# Editing a minibinder against FliS

FliS, here from Gammaproteobacteria, is a flagellar secretion chaperone that binds flagellin before its export. The site is a largely helical surface, with nonpolar side chains flanked by polar and charged ones.

Target sequence: MSQFISSGRSNRYSTMQVANMYNYDALNEYQQIDIQSKVSNSTPHSLVSMLLQGVLDKLAKASGAIQRKDIAERGQAISESIRIIDNLRASLDLVSGGTIATGLASLYDYMERRLVEANAQSNEQIVEEVVTLINEIKSAWDTISTKQPQ

Starting binder, 90 residues: MKEEVKEEIKKIFEKAREKLLEKLKDNPKYRGKVNYIFDKLIKELEEFKDDSDLEEFNFFLLARVLYRIGKHLKGPELERVIDYIYENFQ

The two are predicted to dock like this:
């Protein structure tokens, strides 16, 4: 139930403005069981940053599993990363329309499909491709939350 | 959005366009697709009238990520990404 969204992201950006881009209800439902103590003390910015880091952590586990030929761990780690990415994508669809939102959503969709392929082929290079994309998104996100001027 | 910020974002989009065009120069159909994508992004940027910090962030984020895609992805990977974005912009 909590994972289902009736359907549908100073001069610094405020925590509330960024939260509206990324639907906090969808993100919180995904994280609710595993991060309760973290969420109770987290800002909306830190929650999204933790989700992006969670993707990176799961993909690092997937890479290690591929190297060890551990099919079960590979599948679990990749599946978990896809679920996080899908929640991030769904949050964008709820915040705004237009070409920019479509472009960002397209990148998340691309990454999910590449990760399905990485799992099917046990292909660490595809995992590394997605890690690169997530790092760029997280770097830009973290810059806004800590140092964005006007 | 201030004009200074629009110009900064436009410069990043143009750098991303140049990188992608160079990386995909051996397959001429991608020149049209890349230019279509960036023309549409820059048009939306230029026509943006609101003073929304969130949308300003979205423009910076996408511009930076597209530039990094051009730097780090191989040609076949870039073709797949460009095809996917292009289809969704249709």
């Amino acid at each position: 139930m909590s994972q289902f969204i009736s359907s549908g992201r100073s001069n610094r950006y405020s925590t509330m403005q960024v939260a509206n881009m990324y639907n906090y209800d969808a993100l919180n439902e995904y994280q609710q069981i595993d991060i309760q103590s973290k969420v109770s003390n987290s800002t909306p910015h830190s929650l999204v940053s933790m989700l992006l880091q969670g993707v990176l952590d799961k993909l690092a586990k997937a890479s290690g599993a591929i190297q060890r030929k551990d099919i079960a761990e590979r599948g679990q780690a990749i599946s978990e990363s896809i679920r996080i990415i899908d929640n991030l994508r769904a949050s964008l669809d709820l915040v705004s329309g237009g070409t920019i939102a479509t472009g960002l959503a397209s990148l998340y969709d691309y990454m999910e499909r590449r990760l399905v392929e990485a799992n099917a082929q046990s292909n660490e290079q595809i995992v590394e491709e997605v890690v690169t994309l997530i790092n760029e998104i997280k770097s830009a996100w973290d810059t806004i939350s800590t140092k964005q001027p006007q | 959005m201030k004009e200074e910020v629009k110009e900064e974002i436009k410069k990043i989009f143009e750098k991303a366009r140049e990188k992608l065009l160079e990386k995909l120069k051996d397959n001429p159909k991608y020149r049209g697709k890349v230019n279509y994508i960036f023309d549409k992004l820059i048009k939306e940027l230029e026509e943006f009238k609101d003073d929304s910090d969130l949308e300003e962030f979205n423009f910076f984020l996408l511009a930076r990520v597209l530039y990094r895609i051009g730097k780090h992805l191989k040609g076949p990977e870039l073709e797949r990404v460009i095809d996917y974005i292009y289809e969704n912009f249709q």

The binder's third helix lies along target I100, L104, L107 and I137, its fourth runs past target S106, Y110 and R113, and its second meets target T99. All structures and binding effects here are computed rather than measured, so they may be mistaken. Each variant edits the binder in the working design, the best one so far.

## E56I + R80E + I85L + F89I

What happens when the third helix loses an acid and the fourth takes a charge reversal and two nonpolar swaps?

Result: The variant is expected to be a much weaker binder and is dropped. Originally, binder E56 has no steady contact, R80 sits near the like charge of target R114, I85 grazes target S106 and L107, and F89 rests on target T99, T102 and G103. The variant cannot be placed reliably on the target, so no single edit can be blamed.

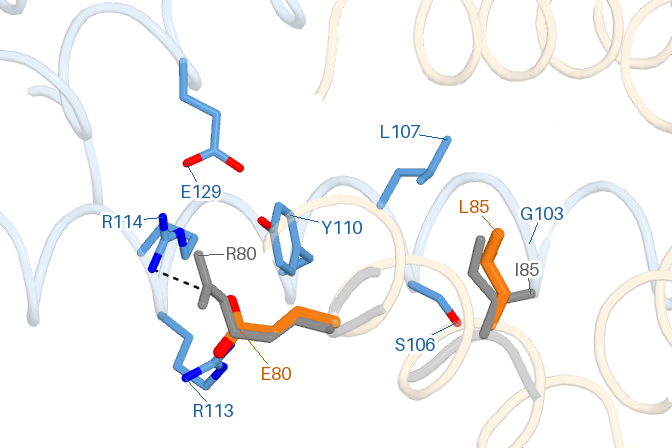
R80E and I85L near target S106, L107, Y110 and R114, with old side chains gray, new ones orange and target residues blue. Dashes in these pictures mark polar contacts in a single prediction; some don't hold up in repeat predictions, and the text doesn't count them.

## E44R + D53Y + N58Y + R68E

How does the binder fare with two charge reversals and two new tyrosines?

Result: The modelled interaction gets much weaker, and the edits are discarded. Binder E44 hydrogen-bonds to target T99, whereas R44 finds no steady partner. R68E turns a salt bridge with target E136 into a pairing of like charges. Binder Y53 only brushes target P149, while Y58 extends from target I100 and L104 to L92, V95 and W141. The lost polar contacts plausibly outweigh that packing, though the binder also shifts position.

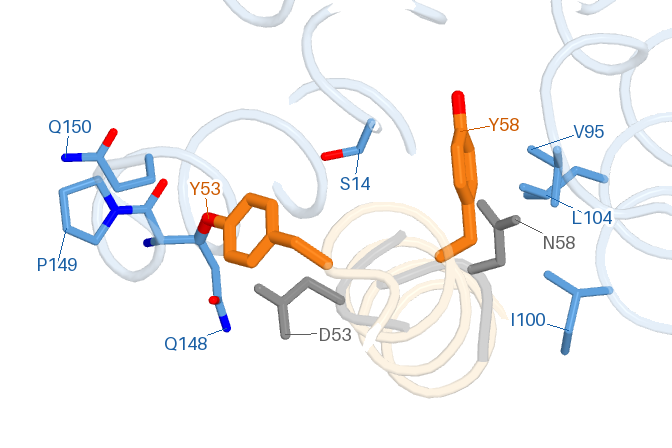
N58Y and D53Y with target V95, I100, L104 and P149.

## E44I + R64K + Y84I + F89A

What follows from replacing an acid and two rings with aliphatic side chains, and an arginine with lysine?

Result: This set is predicted to destabilize the complex greatly and is not kept. Binder I44 still touches target T99 but cannot make glutamate's hydrogen bonds. I84 loses the hydrogen bond to target R113, and A89 lets go of target T99, T102 and G103. Binder K64 reaches target I144, and the binder moves on the site. Several losses probably add up.

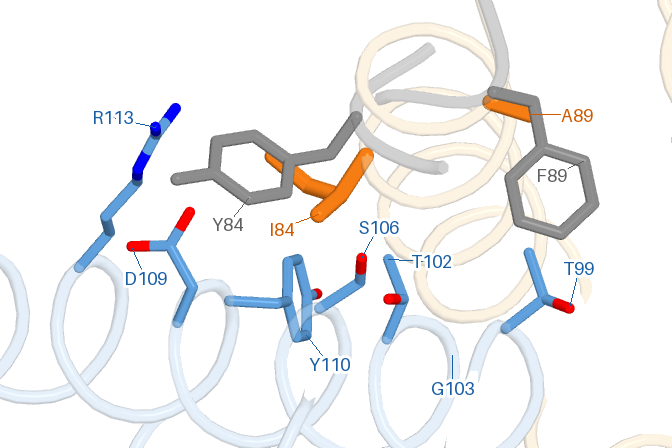
Y84I and F89A with target T99, T102, G103, Y110 and R113.

## F89Y

What does a hydroxyl do on this fourth-helix ring?

Result: The edit is predicted to be harmless but no improvement, so F89 stays. Binder Y89 covers the same target T99, T102 and G103 and adds a hydrogen bond to the T99 backbone. That bond may merely repay the cost of taking the hydroxyl out of water.

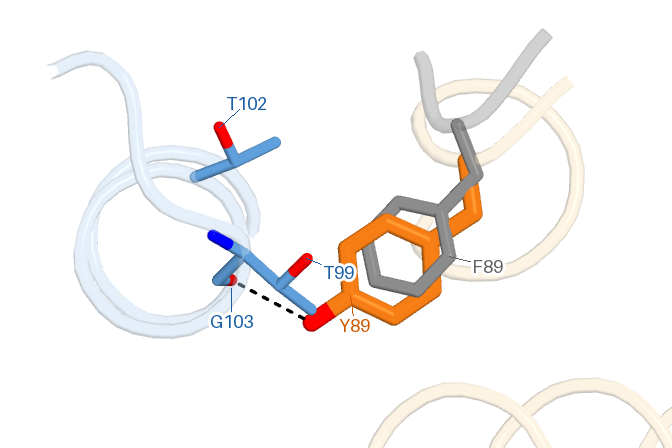
F89Y beside target T99, T102 and G103.

## L62A

What is the effect of trimming this third-helix leucine?

Result: The variant is predicted to bind more weakly, and L62 remains. The binder's leucine spans target I100, G103 and L104, while alanine reaches only I100. Because glycine has no side chain, G103 leaves a hollow that a longer nonpolar group probably needs to fill.

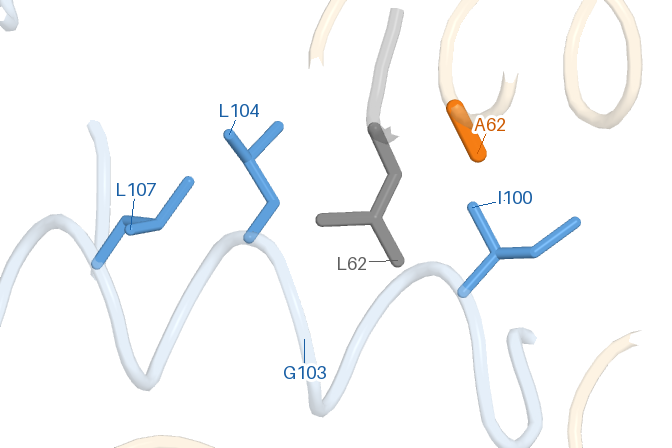
L62A opposite target I100, G103 and L104.

## D53K + R80K

How does the design respond to lysines in place of an aspartate and an arginine?

Result: The pair is predicted to be very harmful and is set aside. Binder D53, on the third helix, only skims target Y13 and Q17, and R80 lies near target R114. With both lysines, no dependable binding arrangement emerges. The original contacts do not explain so large a drop.

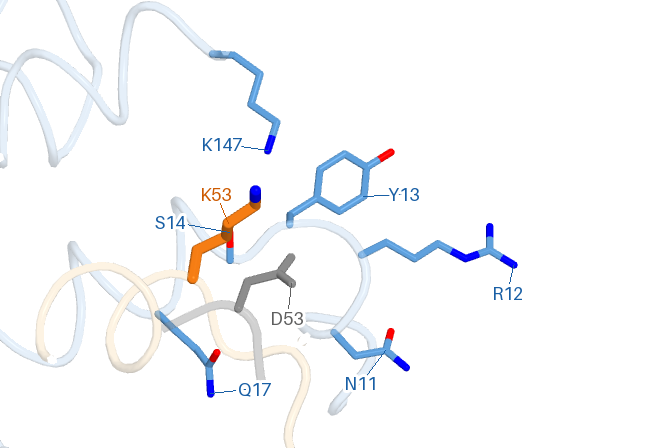
D53K near target R12, Y13 and Q17.

## R64Y

What happens when a third-helix arginine becomes aromatic?

Result: The variant is expected to be a stronger binder and becomes the working design. Binder R64 hardly meets target A140, but Y64 lies against target I5, A140, T143 and I144. A broad ring likely suits this mostly nonpolar patch better than a flexible, charged chain. Binder R68 also settles against target S139 and A140, although binder N58 and I69 lose some packing.

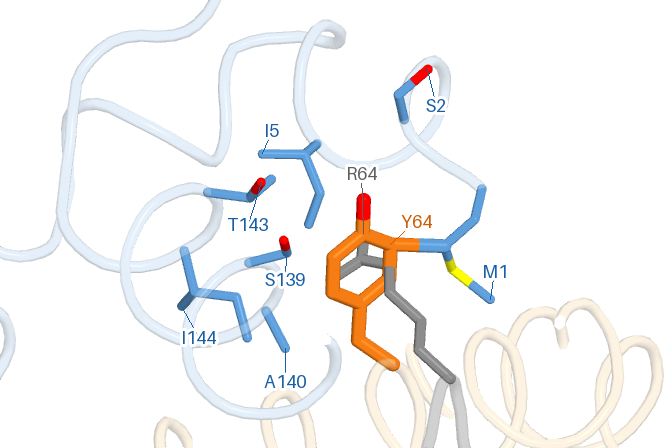
R64Y with target I5, A140, T143 and I144.

## R80Q

What comes of making position 80 neutral?

Result: The modelled interaction gets weaker, so arginine stays. In the working design, binder R80 now hydrogen-bonds to target Y110 and forms a salt bridge with target E129, despite the positive target R114 nearby. Glutamine keeps the Y110 contacts but loses the bridge and the packing against R114. Those seem to be worth more than relief from charge repulsion.

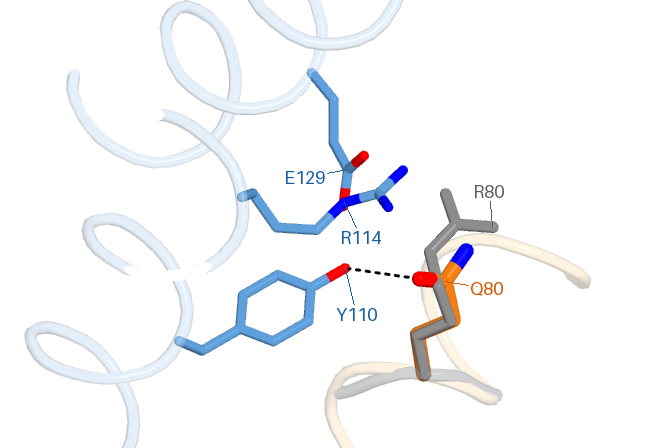
R80Q among target Y110, R114 and E129.

## F57Q + H72R

How does the third helix fare with glutamine for phenylalanine and arginine for histidine?

Result: The variant is predicted to bind more tightly, and both edits are carried forward. Binder R72 upgrades histidine's hydrogen bond with target E136 to a salt bridge. Binder Q57 gives up the ring's packing on target Y13 and M21 and only grazes W141 and I144. Elsewhere, binder E44 gains a hydrogen bond to the target I100 backbone. The new charge pair is a plausible cause, but neither edit is tested alone.

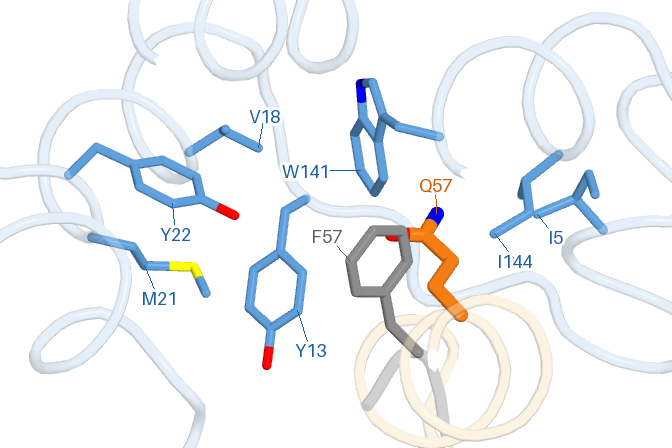
F57Q with target Y13, M21, W141 and I144.

## L41F + D53M

What do a ring on the second helix and a methionine on the third contribute?

Result: The modelled interaction is about unchanged, and neither edit is adopted. Binder F41 adds target G103 to leucine's contacts with T99 and I100, but binder F89 loses G103, suggesting that one ring just takes over from another. Binder M53 replaces an aspartate that now has no steady partner and scarcely reaches target Q148.

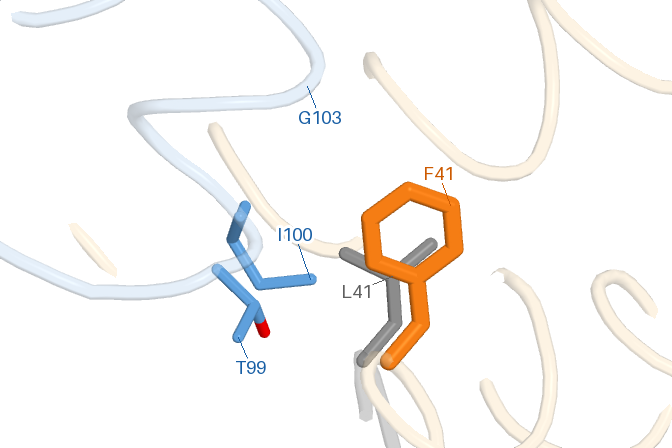
L41F beside target T99, I100 and G103.

## E44D + N58Y + L62M + V81I

What follows from a shorter acid, a new ring and two longer nonpolar side chains?

Result: These edits are predicted to stabilize the complex, and all enter the working design. Binder N58 touches only target L104, whereas Y58 also reaches L92, V95 and W141. Binder I81 extends valine's contact with target Y110 to L107 and L133. M62 preserves leucine's contacts, and D44 keeps hydrogen bonds to target T99 while losing the one to I100. Binder E55 gains a hydrogen bond to target S96, and Y64 slips off target A140 and T143.

Fuller nonpolar packing probably helps, though the credit cannot be divided. N58Y also appeared alongside the unfavorable charge reversals, a reminder that a group's outcome says little about each member.

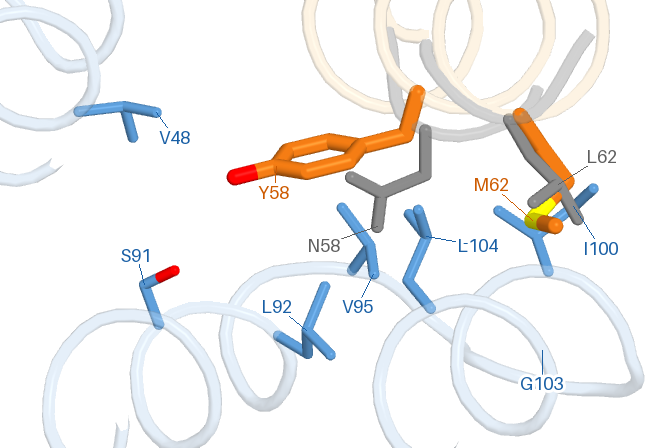
N58Y and L62M with target L92, V95, I100, G103 and L104.

## D53P + V65T

How does the third helix take a proline and a threonine?

Result: The pair is predicted to be harmless, without a gain, and is not retained. Neither aspartate nor proline at binder position 53 holds a target contact. Binder V65 sits against target I137, while the similarly shaped but polar T65 only brushes L107, I137 and A140. Binder Y64 regains target A140 and T143, which may compensate.

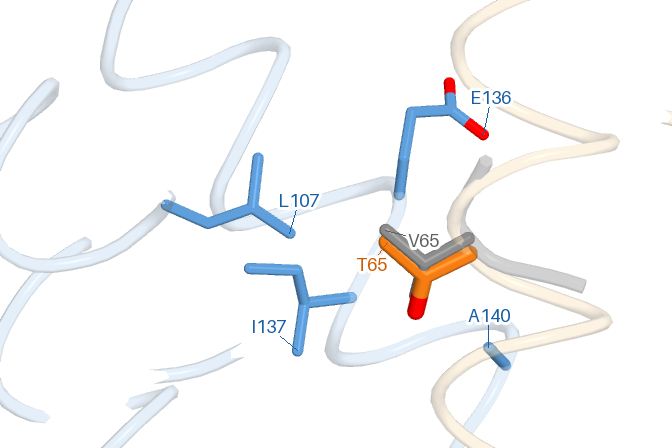
V65T near target L107, I137 and A140.

## R80K + I81L

What is the effect of two conservative swaps on the fourth helix?

Result: The variant is expected to be a weaker binder, so R80 and I81 stay. Binder K80 remains near the positive target R114 but loses both the hydrogen bond to Y110 and the salt bridge to E129. Arginine's longer, forked end seems better able to serve both partners. Binder L81 keeps target L107 and Y110 but loses L133, so either edit could contribute.

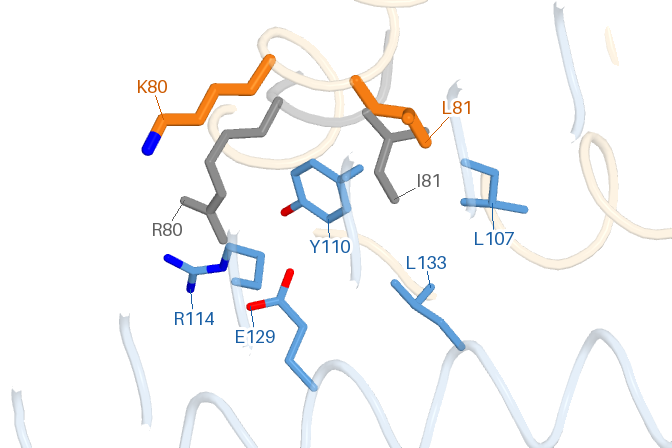
I81L and R80K with target L107, Y110, R114, E129 and L133.

## F48W + N88D

What happens with a larger ring in a loop and an acid on the fourth helix?

Result: The variant is predicted to bind about as tightly as the working design, which stands. Binder W48 rests on target S96, which phenylalanine only skims. Binder D88 keeps asparagine's hydrogen bond to target S106 and adds some packing there. Extra contact with small, polar serines apparently offers little.

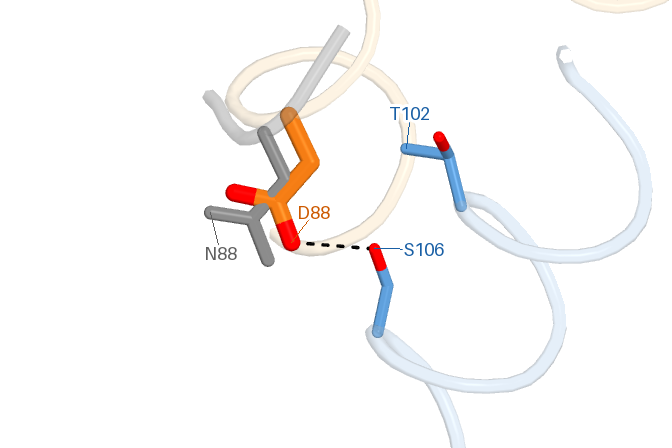
N88D beside target T102 and S106.

## D53P

What does this proline do on its own?

Result: It is predicted to leave the complex about as stable, and D53 stays. Neither side chain engages the target, and proline is often tolerated near the start of a helix. This also suggests that V65T was roughly neutral in the earlier pair.

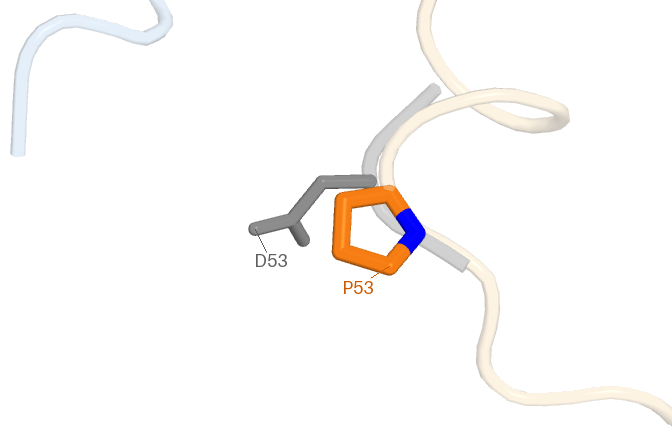
D53P, with no target residue close enough to be drawn.

## L54I + V65T

How does the design respond when that threonine is paired with a leucine-to-isoleucine swap?

Result: The modelled interaction holds roughly steady, and the working design is unchanged. Binder I54 trades leucine's contacts with target L94 and V95 for one with target P44. Binder T65 again loosens its hold on target I137 while Y64 recovers A140 and T143. Packing appears to be redistributed without net benefit.

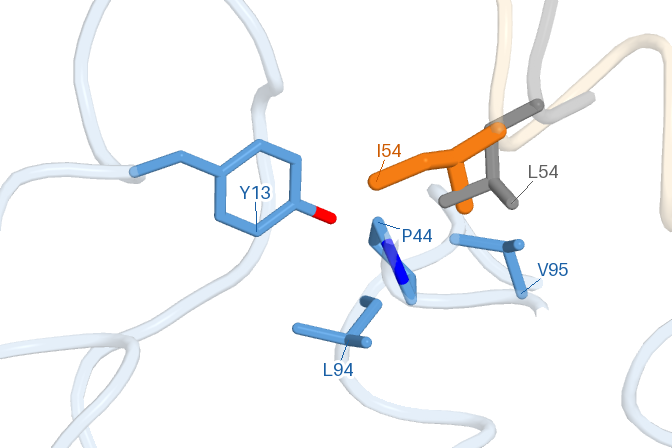
L54I with target P44, L94 and V95.

## F59M + M62H + V65I + R72H

What comes of two histidines and two nonpolar swaps along the third helix?

Result: The variant is predicted to bind far more weakly and is discarded. Binder M59 and I65 keep their predecessors' contacts with target I100 and I137, respectively. Binder H62 hydrogen-bonds to the target I100 backbone but loses G103 and puts a polar ring against L104. H72 reduces the salt bridge with target E136 to a hydrogen bond. The histidines are the likelier causes, though neither is isolated.

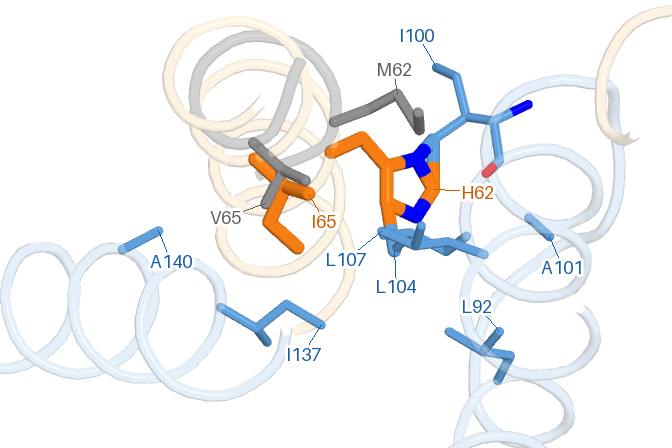
M62H and V65I with target I100, L104, L107 and I137.

## E77K + Y84F

What follows from reversing a charge and removing a hydroxyl on the fourth helix?

Result: Together the edits are predicted to make little difference, and they are not kept. Binder K77 removes the like-charge pairing with target E129 but forms no salt bridge. Binder F84 still lies on target D109, Y110 and R113, without the hydrogen bond to R113. The effects may cancel, or both may be small.

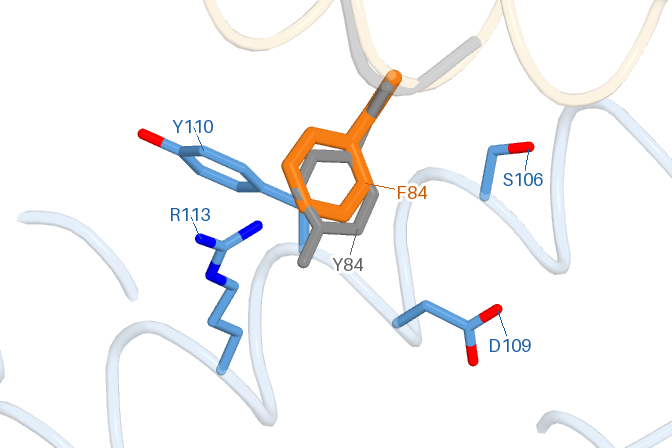
Y84F with target D109, Y110 and R113.

## The final design

The best design carries E44D + F57Q + N58Y + L62M + R64Y + H72R + V81I. It is expected to be a much stronger binder than the start, and its interface is modelled with confidence.

Final sequence: MKEEVKEEIKKIFEKAREKLLEKLKDNPKYRGKVNYIFDKLIKDLEEFKDDSDLEEQYFFLMAYVLYRIGKRLKGPELERIIDYIYENFQ

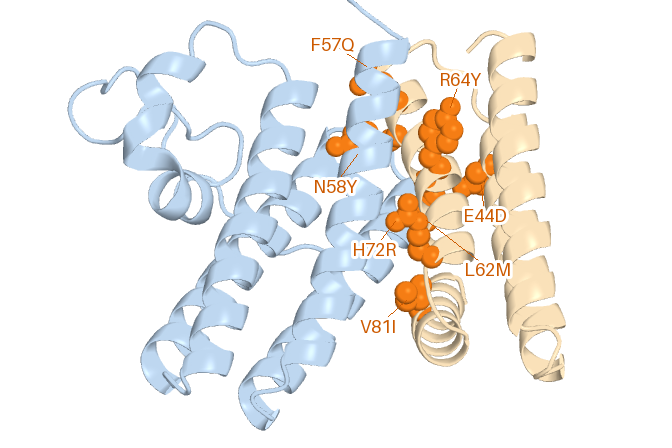
The whole final complex, with the target pale blue, the binder pale orange and side chains that differ from the start as orange spheres.

## What FliS wants from a binder

The predictions favor a well-filled nonpolar center. Binder position 62 suits leucine or methionine across target I100, G103 and L104, with L61 alongside. Tyrosine at binder position 64, against target I144, is the only edit predicted to be helpful on its own. Binder Y58, reaching target L92, V95 and W141, and I81, on target L107, Y110 and L133, are supported as part of a group. Rings at binder positions 84 and 89 cover the surfaces around target Y110 and G103, with their hydroxyls apparently optional.

Around that center, the predictions favor matched polar partners: binder arginines at 68 and 72 facing target E136, an arginine at 80 linking target Y110 and E129, and an acid at 44 hydrogen-bonding to target T99. Swaps at binder positions 48, 54 and 88, and threonine at 65, offer little.

The predictions argue against shrinking binder position 62 or replacing R80. Less certainly, since these edits come only in groups, they disfavor a polar ring at 62, an acid facing target E136, loss of the acid at 44 and small side chains in place of the fourth helix's rings.